Designing a minibinder against a Heliorestis convoluta flagellar protein

The target is a flagellar protein from Heliorestis convoluta: MNVKNCASCHTLFFNPIRSQILCPQCKEDEEINLGKVHTFLNNHQDASLLDVVMETGISESQIRRYIEEGRIDTTSFTGLELNCQICGLPIKTGNRCSRCSDELKKEFQIAYLNLSRKDSNNKL

The starting binder, and first baseline, is: SDELYEFFKRQVDFNYDRDKYIISELAQDDEPLDEEIYEEAREYMADKFGLDEIPMSEEEAREVVEMFVRLVREKRRQQ

In silico complex, binder last:
């Protein structure tokens, strides 16, 4: 028996389908939001991601998720192309290109290892 | 000085408005840290920083995640 918290509203719900992360209400709201986005884009085919956010009130992260899931046809709406948050180069998915992601992970690893070495030094 | 603390502070400052919805949900004022928020933070840090690519105990991982969440909460209070 799978009881889960909704990823959006955090309300507990019975989840009979493993891939279902949203409660029924939030799932319905998602379809309404997609409809708003498609309606706006059909009238503004060159709109940017920011334009969609400003008009629909739907968050940038939610719209990026719609694009990543293929729920929005980006071949028709080229203004929605994704760009790396760090360097600005075009990317197909996510928020960062592979190079910037690898550099960020390396920087974290170095910072963690330096802290770990200091903390373990001479505890006697 | 604390290199990890300073790294996270820079990352929170950079990402706060770029990952706004995920970051704001991580900043809920629960004490102790809500397990659902902890898992979301851990997943975010695994994706962004490669947290799961570094061998560390579960206790160490929790401490690292809690440090990040504390800095997120500090950033929210400044808004």
């Amino acid at each position: 028996m799978n009881v889960k918290n909704c990823a959006s509203c955090h309300t507990l719900f019975f989840n009979p389908i493993r891939s279902q992360i949203l409660c029924p209400q939030c799932k319905e709201d998602e379809e309404i939001n997609l409809g708003k986005v498609h309606t706006f884009l059909n009238n503004h085919q060159d709109a940017s991601l920011l334009d969609v956010v400003m008009e629909t009130g739907i968050s940038e992260s939610q719209i990026r998720r719609y694009i990543e899931e293929g729920r929005i046809d980006t071949t028709s709406f080229t203004g929605l192309e994704l760009n790396c948050q760090i360097c600005g180069l075009p990317i197909k998915t996510g928020n960062r290109c592979s190079r910037c992601s690898d550099e960020l992970k390396k920087e974290f690893q170095i910072a963690y290892l330096n802290l770990s070495r200091k903390d373990s030094n001479n505890k006697l | 000085s604390d290199e990890l603390y300073e790294f996270f502070k820079r990352q929170v400052d950079f990402n706060y408005d770029r990952d706004k919805y995920i970051i704001s949900e991580l900043a809920q004022d629960d004490e102790p840290l809500d397990e659902e928020i902890y898992e979301e933070a851990r997943e975010y840090m695994a994706d962004k920083f490669g947290l799961d690519e570094i061998p560390m105990s579960e206790e160490e991982a929790r401490e690292v995640v809690e440090m990040f969440v504390r800095l997120v909460r500090e950033k929210r209070r400044q808004q």

All structures and binding outcomes here are computed, not measured.

The first trial puts arginine in place of binder Ala61 and is computed to be neutral. Neither side chain keeps hold of the target from this position in helix 3, and the baseline stands.

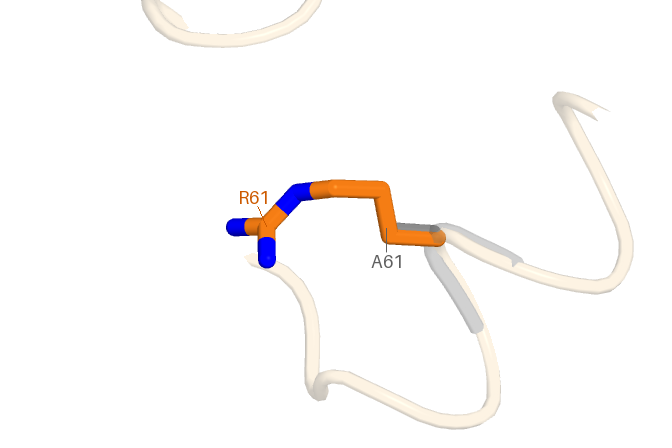
Arginine (orange) in place of Ala61 (gray), with no target residue (blue in close-ups) near enough to draw. Only one of the repeated predictions is pictured each time, with dashes for its possible hydrogen bonds; some don't hold up in repeat predictions, and the text doesn't count them.

Valine in place of Pro55 is also computed to be neutral. Either loop residue only grazes target Tyr112. The binder shifts, trading Asp19's hydrogen bond to target Gln85 for new packing by Phe14 and Tyr21. Proline stays.

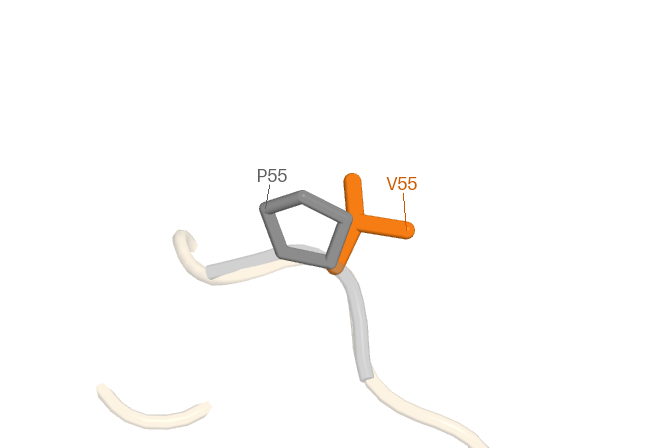
Valine in place of Pro55.

Methionine in place of Leu4, glutamine in place of Asn15 and glycine in place of Leu51 are together computed to be strongly unfavorable. Both leucines lie against target Phe108 in the baseline. Disturbing that hydrophobic cover may be the cost, but the variant cannot be placed reliably on the target.

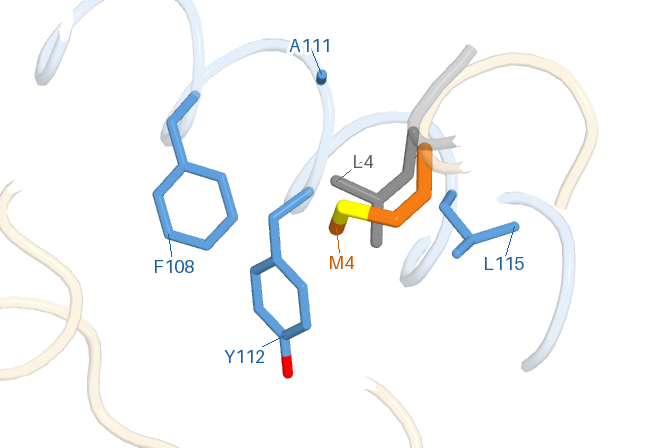
Methionine in place of Leu4, overlaid on the baseline pose near target Phe108 and Leu115.

The next trial combines phenylalanine in place of Leu4, glycine in place of Arg18, serine in place of Asp47 and leucine in place of Glu60, and is computed to be unfavorable. No dependable complex emerges. Serine cannot reproduce Asp47's salt bridge to target Arg96, and glycine may loosen helix 1, but neither effect is isolated.

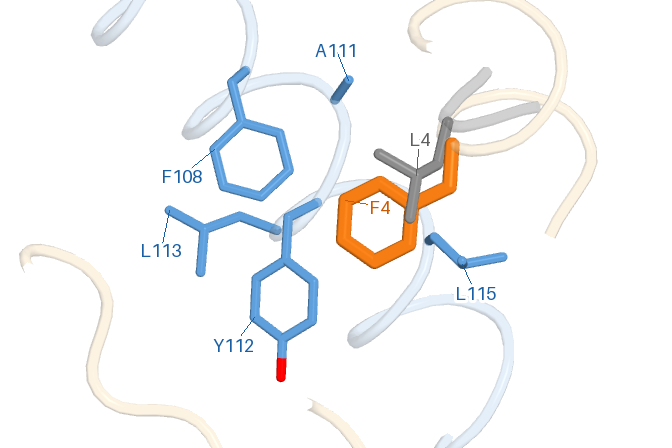
Phenylalanine in place of Leu4, overlaid on the baseline pose near target Phe108 and Leu115.

Aspartate in place of Glu3 is computed to make little difference. The shorter acid in helix 1 keeps the hydrogen bond to target Asn114 and also meets Ala111 as the pose shifts. The baseline retains glutamate.

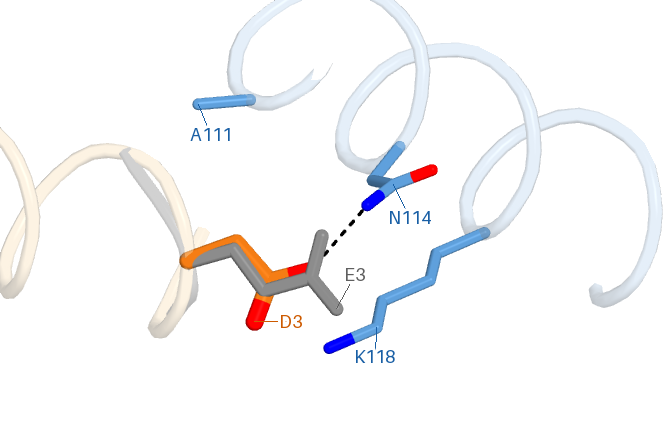
Aspartate in place of Glu3, with target Ala111, Asn114 and Lys118.

With threonine in place of Glu3, tyrosine in place of Phe49 and leucine in place of Ile54, the result is computed to be strongly unfavorable. In the baseline, Phe49 covers target Leu104 and Phe108, while Ile54 fits against Phe108, Gln109 and Tyr112. An added hydroxyl or altered branching may fit this patch poorly, though the variant's pose is too uncertain to tell.

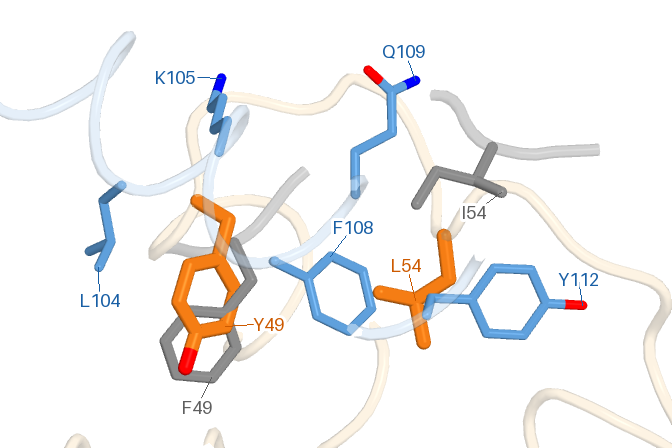
Tyrosine in place of Phe49 and leucine in place of Ile54, overlaid on the baseline pose near target Leu104, Phe108 and Tyr112.

Leucine in place of Glu36, paired with alanine in place of Met56, is computed to be favorable. Position 36 in helix 2 has no lasting contact before or after. In the loop, alanine still rests on target Tyr112, now joined by binder Pro55. These small differences do not clearly explain the gain. Both replacements enter the baseline.

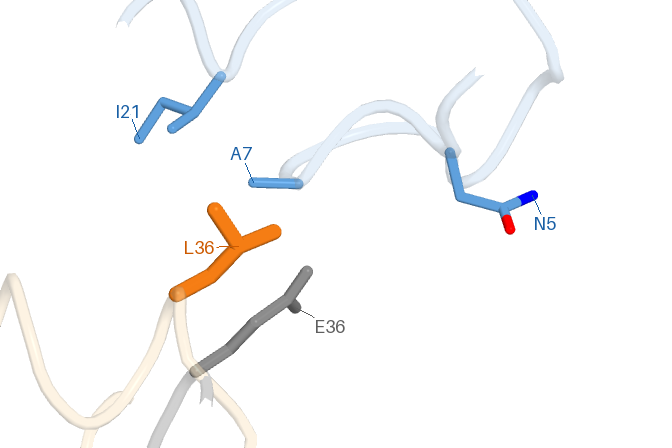
Leucine in place of Glu36, with target Asn5, Ala7 and Ile21.

In helix 1, glutamate in place of Gln11, glutamate in place of Arg18 and histidine in place of Ser24 are computed to be favorable, and all are kept. Where Gln11 only brushed target Leu104, Glu11 packs there and forms a salt bridge with target Arg96, which no longer crowds the binder's positive Lys48. Position 18 leaves target Gln85 for a hydrogen bond to Asn95, and His24 newly reaches target Asn5 and Ala7. Better charge pairing and a broader interface may both contribute.

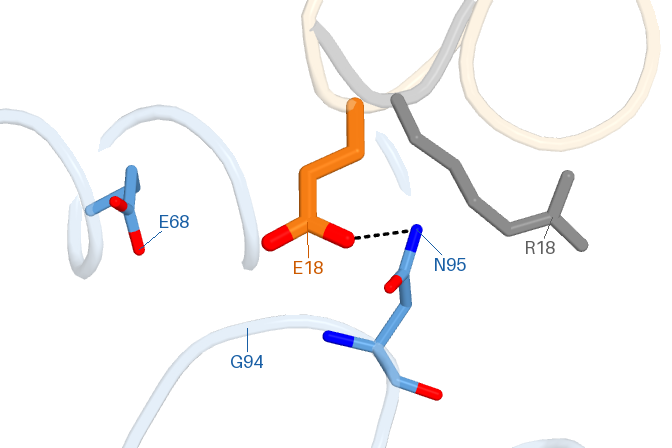
Glutamate in place of binder Arg18, with target Glu68, Gly94 and Asn95.

Threonine in place of Ile37 is computed to be strongly unfavorable. The isoleucine in helix 2 only skims target Arg18, and the variant has no trustworthy pose. So slight a contact does not explain so large a loss.

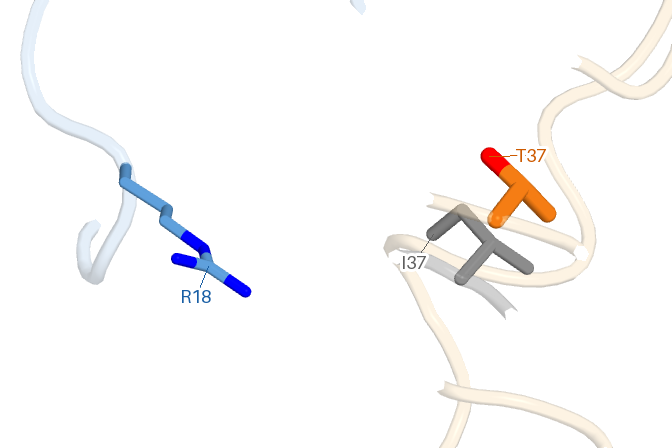
Threonine in place of Ile37, with target Arg18.

A trial of threonine in place of Arg76, in helix 3, is computed to be favorable and sets a new baseline. Arginine's hydrogen bond to target Asn5 disappears, and threonine makes no steady contact. Binder Gln28 gains a hydrogen bond to the backbone of target Arg18, so the benefit may be indirect.

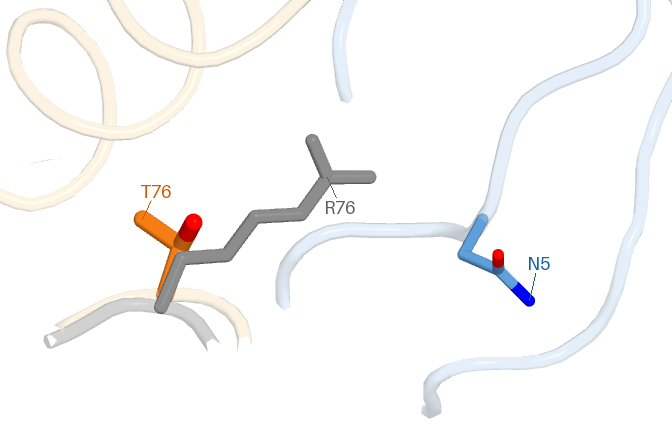
Threonine in place of Arg76, with target Asn5.

Lysine in place of Ser1, histidine in place of Phe14, glutamine in place of Asp17 and arginine in place of Tyr21 are computed to be strongly unfavorable as a set. Baseline Phe14 lies against target Gln85, Ile86, Asn95 and Arg96. Tyr21 packs with target Ala7, Ile21 and Leu22 while hydrogen bonding to Glu30 and Arg65. More polar side chains probably replace these rings poorly, although no reliable pose confirms it.

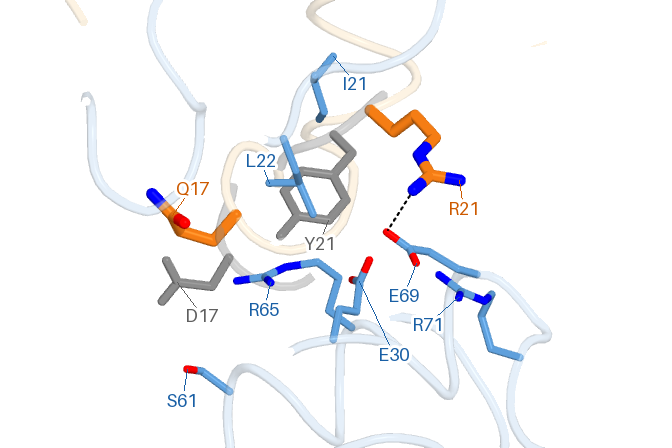
Arginine in place of Tyr21 and glutamine in place of Asp17, with target Ile21, Glu30, Ser61 and Arg65.

Prolines in place of Asp17, Glu18 and Lys20, with methionine in place of Ala56, are computed to be unfavorable. Asp17's contact with target Ser61 is lost, as is the salt bridge that Glu18 by now makes with target Arg64. Methionine keeps the contact with target Tyr112. Proline lacks the backbone hydrogen that a helix needs, and distortion may explain why binder Tyr21 lets go of target Leu22 and Glu30.

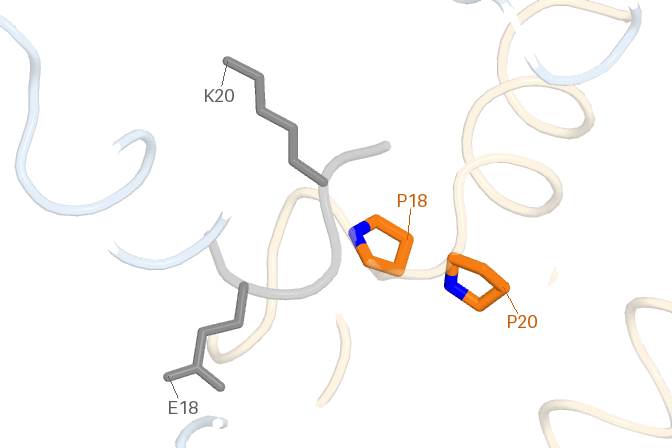
Prolines in place of Glu18 and Lys20.

Another trial uses prolines in place of Glu18 and Lys20, leucine in place of Ile22 and valine in place of Leu26. It is computed to be strongly unfavorable. The salt bridge to target Arg64 again disappears, the binder shifts, and Phe14 leaves target Gln85 and Ile86. Positions 22 and 26 have no steady contacts in either form, making the prolines the likelier cause.

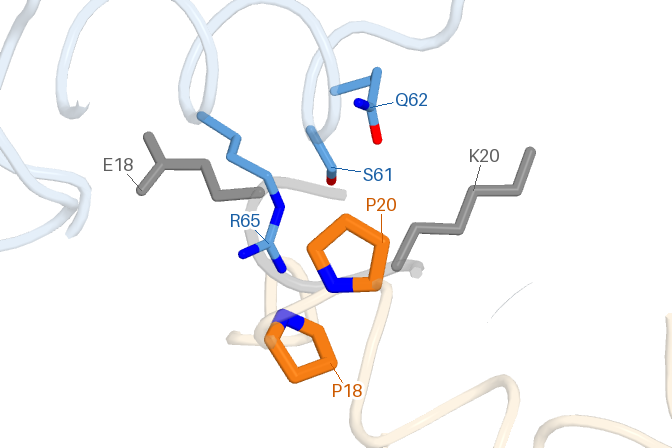
Prolines in place of Glu18 and Lys20, with target Ser61, Gln62 and Arg65.

Glutamine in place of Phe49 and valine in place of Gly50 are computed to be strongly unfavorable. Glutamine gives up the ring's packing on target Leu104 and Phe108. Valine reaches both from the adjacent loop but apparently cannot compensate. Farther away, binder Tyr21 loses its hydrogen bonds.

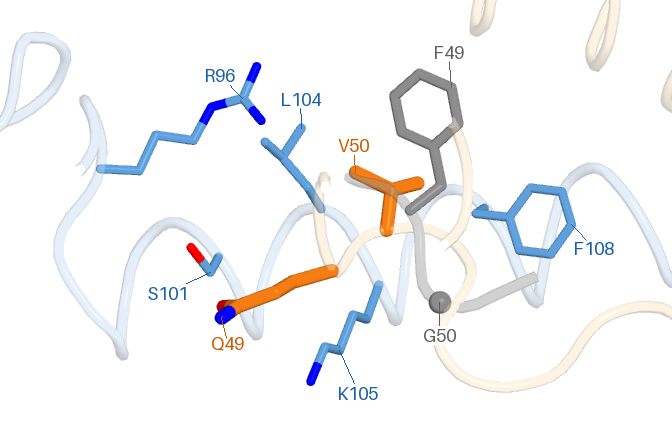
Glutamine in place of Phe49 and valine in place of Gly50, with target Leu104, Lys105 and Phe108.

The combination of aspartate in place of Glu11, alanine in place of Phe14 and leucine in place of Ile54 is computed to be strongly unfavorable. The pose shifts and all three positions disengage. Aspartate may be too short to reach target Arg96, and alanine lacks the ring's broad surface, but their shares of the loss cannot be separated from leucine's.

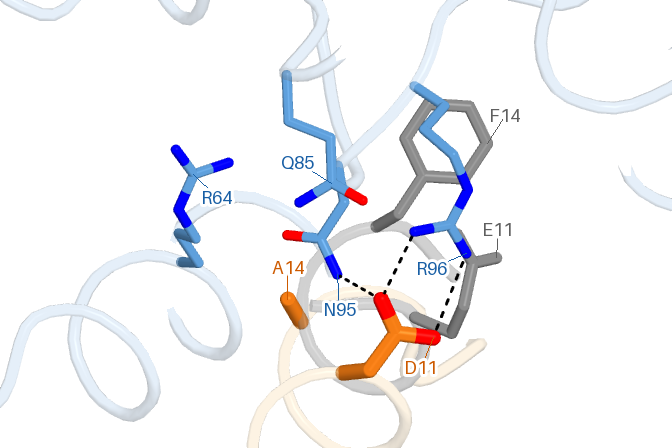
Alanine in place of Phe14 and aspartate in place of Glu11, with target Gln85, Asn95 and Arg96.

Arginine in place of Glu25, glutamate in place of Leu36, threonine in place of Ile37 and methionine in place of Ala56 are computed to be favorable and carry forward. Glu36 packs against target Arg18, which leucine only grazed, and Thr37 exchanges isoleucine's packing there for a hydrogen bond. These polar partners may outweigh the like charge that Arg25 brings nearby. Met56 stays on target Tyr112, and binder Glu53 regains a salt bridge to target Lys105. Threonine 37 fared badly alone on an earlier baseline, so its effect appears to depend on its surroundings.

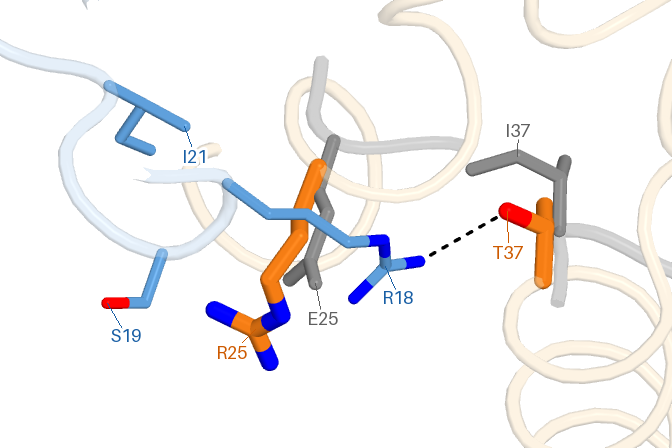
Arginine in place of Glu25 and threonine in place of Ile37, with target Arg18, Ser19 and Ile21.

Methionine in place of Phe8, with serine in place of Asp47, is computed to be strongly unfavorable. Position 8 still meets target Phe108, and position 47 still only brushes target Lys105, so these contacts explain little. A flexible chain may be a poor substitute for packing between aromatic rings, but serine 47 also appeared in an earlier losing set.

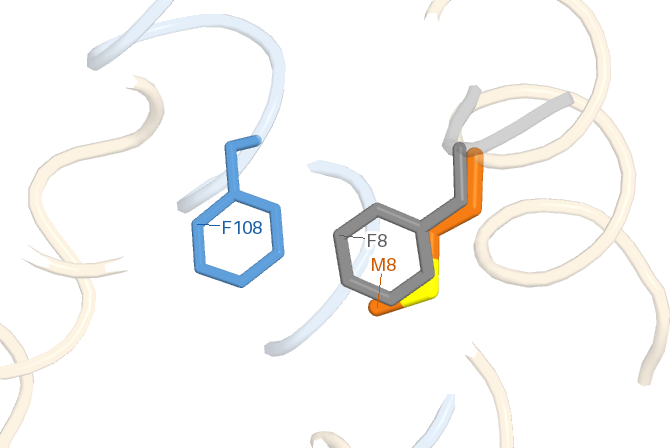
Methionine in place of Phe8, with target Phe108.

The best design carries Glu11, Glu18, His24, Arg25, Thr37 and Thr76, with positions 36 and 56 back at their starting residues. It is computed to be far more favorable than the start, with a confidently modelled interface. Its sequence is: SDELYEFFKREVDFNYDEDKYIIHRLAQDDEPLDEETYEEAREYMADKFGLDEIPMSEEEAREVVEMFVRLVREKTRQQ

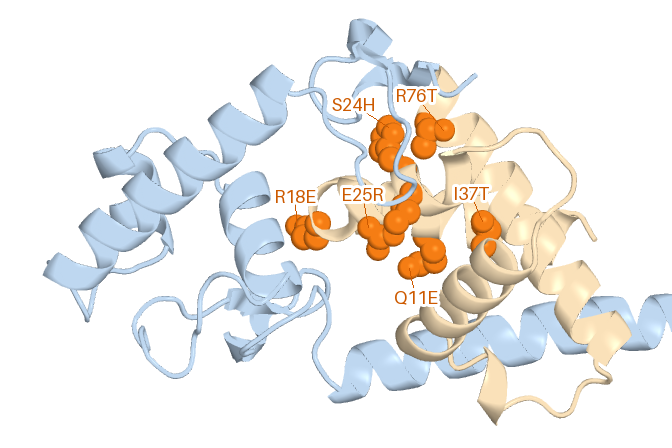
The final complex, with the target pale blue, the binder pale orange and side chains that differ from the start as orange spheres.

The predictions favor a hydrophobic cover over target Leu104, Phe108 and Tyr112, supplied by aromatic rings at binder positions 7, 8 and 49 together with Leu4, Leu51, Ile54 and Val64. Position 56 accepts methionine or alanine. Along helix 1, they favor phenylalanine at 14 and tyrosine at 21, where both packing and hydrogen bonding are available.

Around these anchors, the favored design pairs binder Glu11 with target Arg96, Arg10 with target Glu107 and Glu53 with target Lys105. It surrounds target Arg18 with the polar side chains of Gln28, Glu36, Thr37 and Glu40. The predictions argue against prolines within helix 1, smaller or more polar replacements for the aromatic anchors, and threonine at 37 on its own. Most of these preferences come from grouped replacements, so the part played by each residue remains an inference.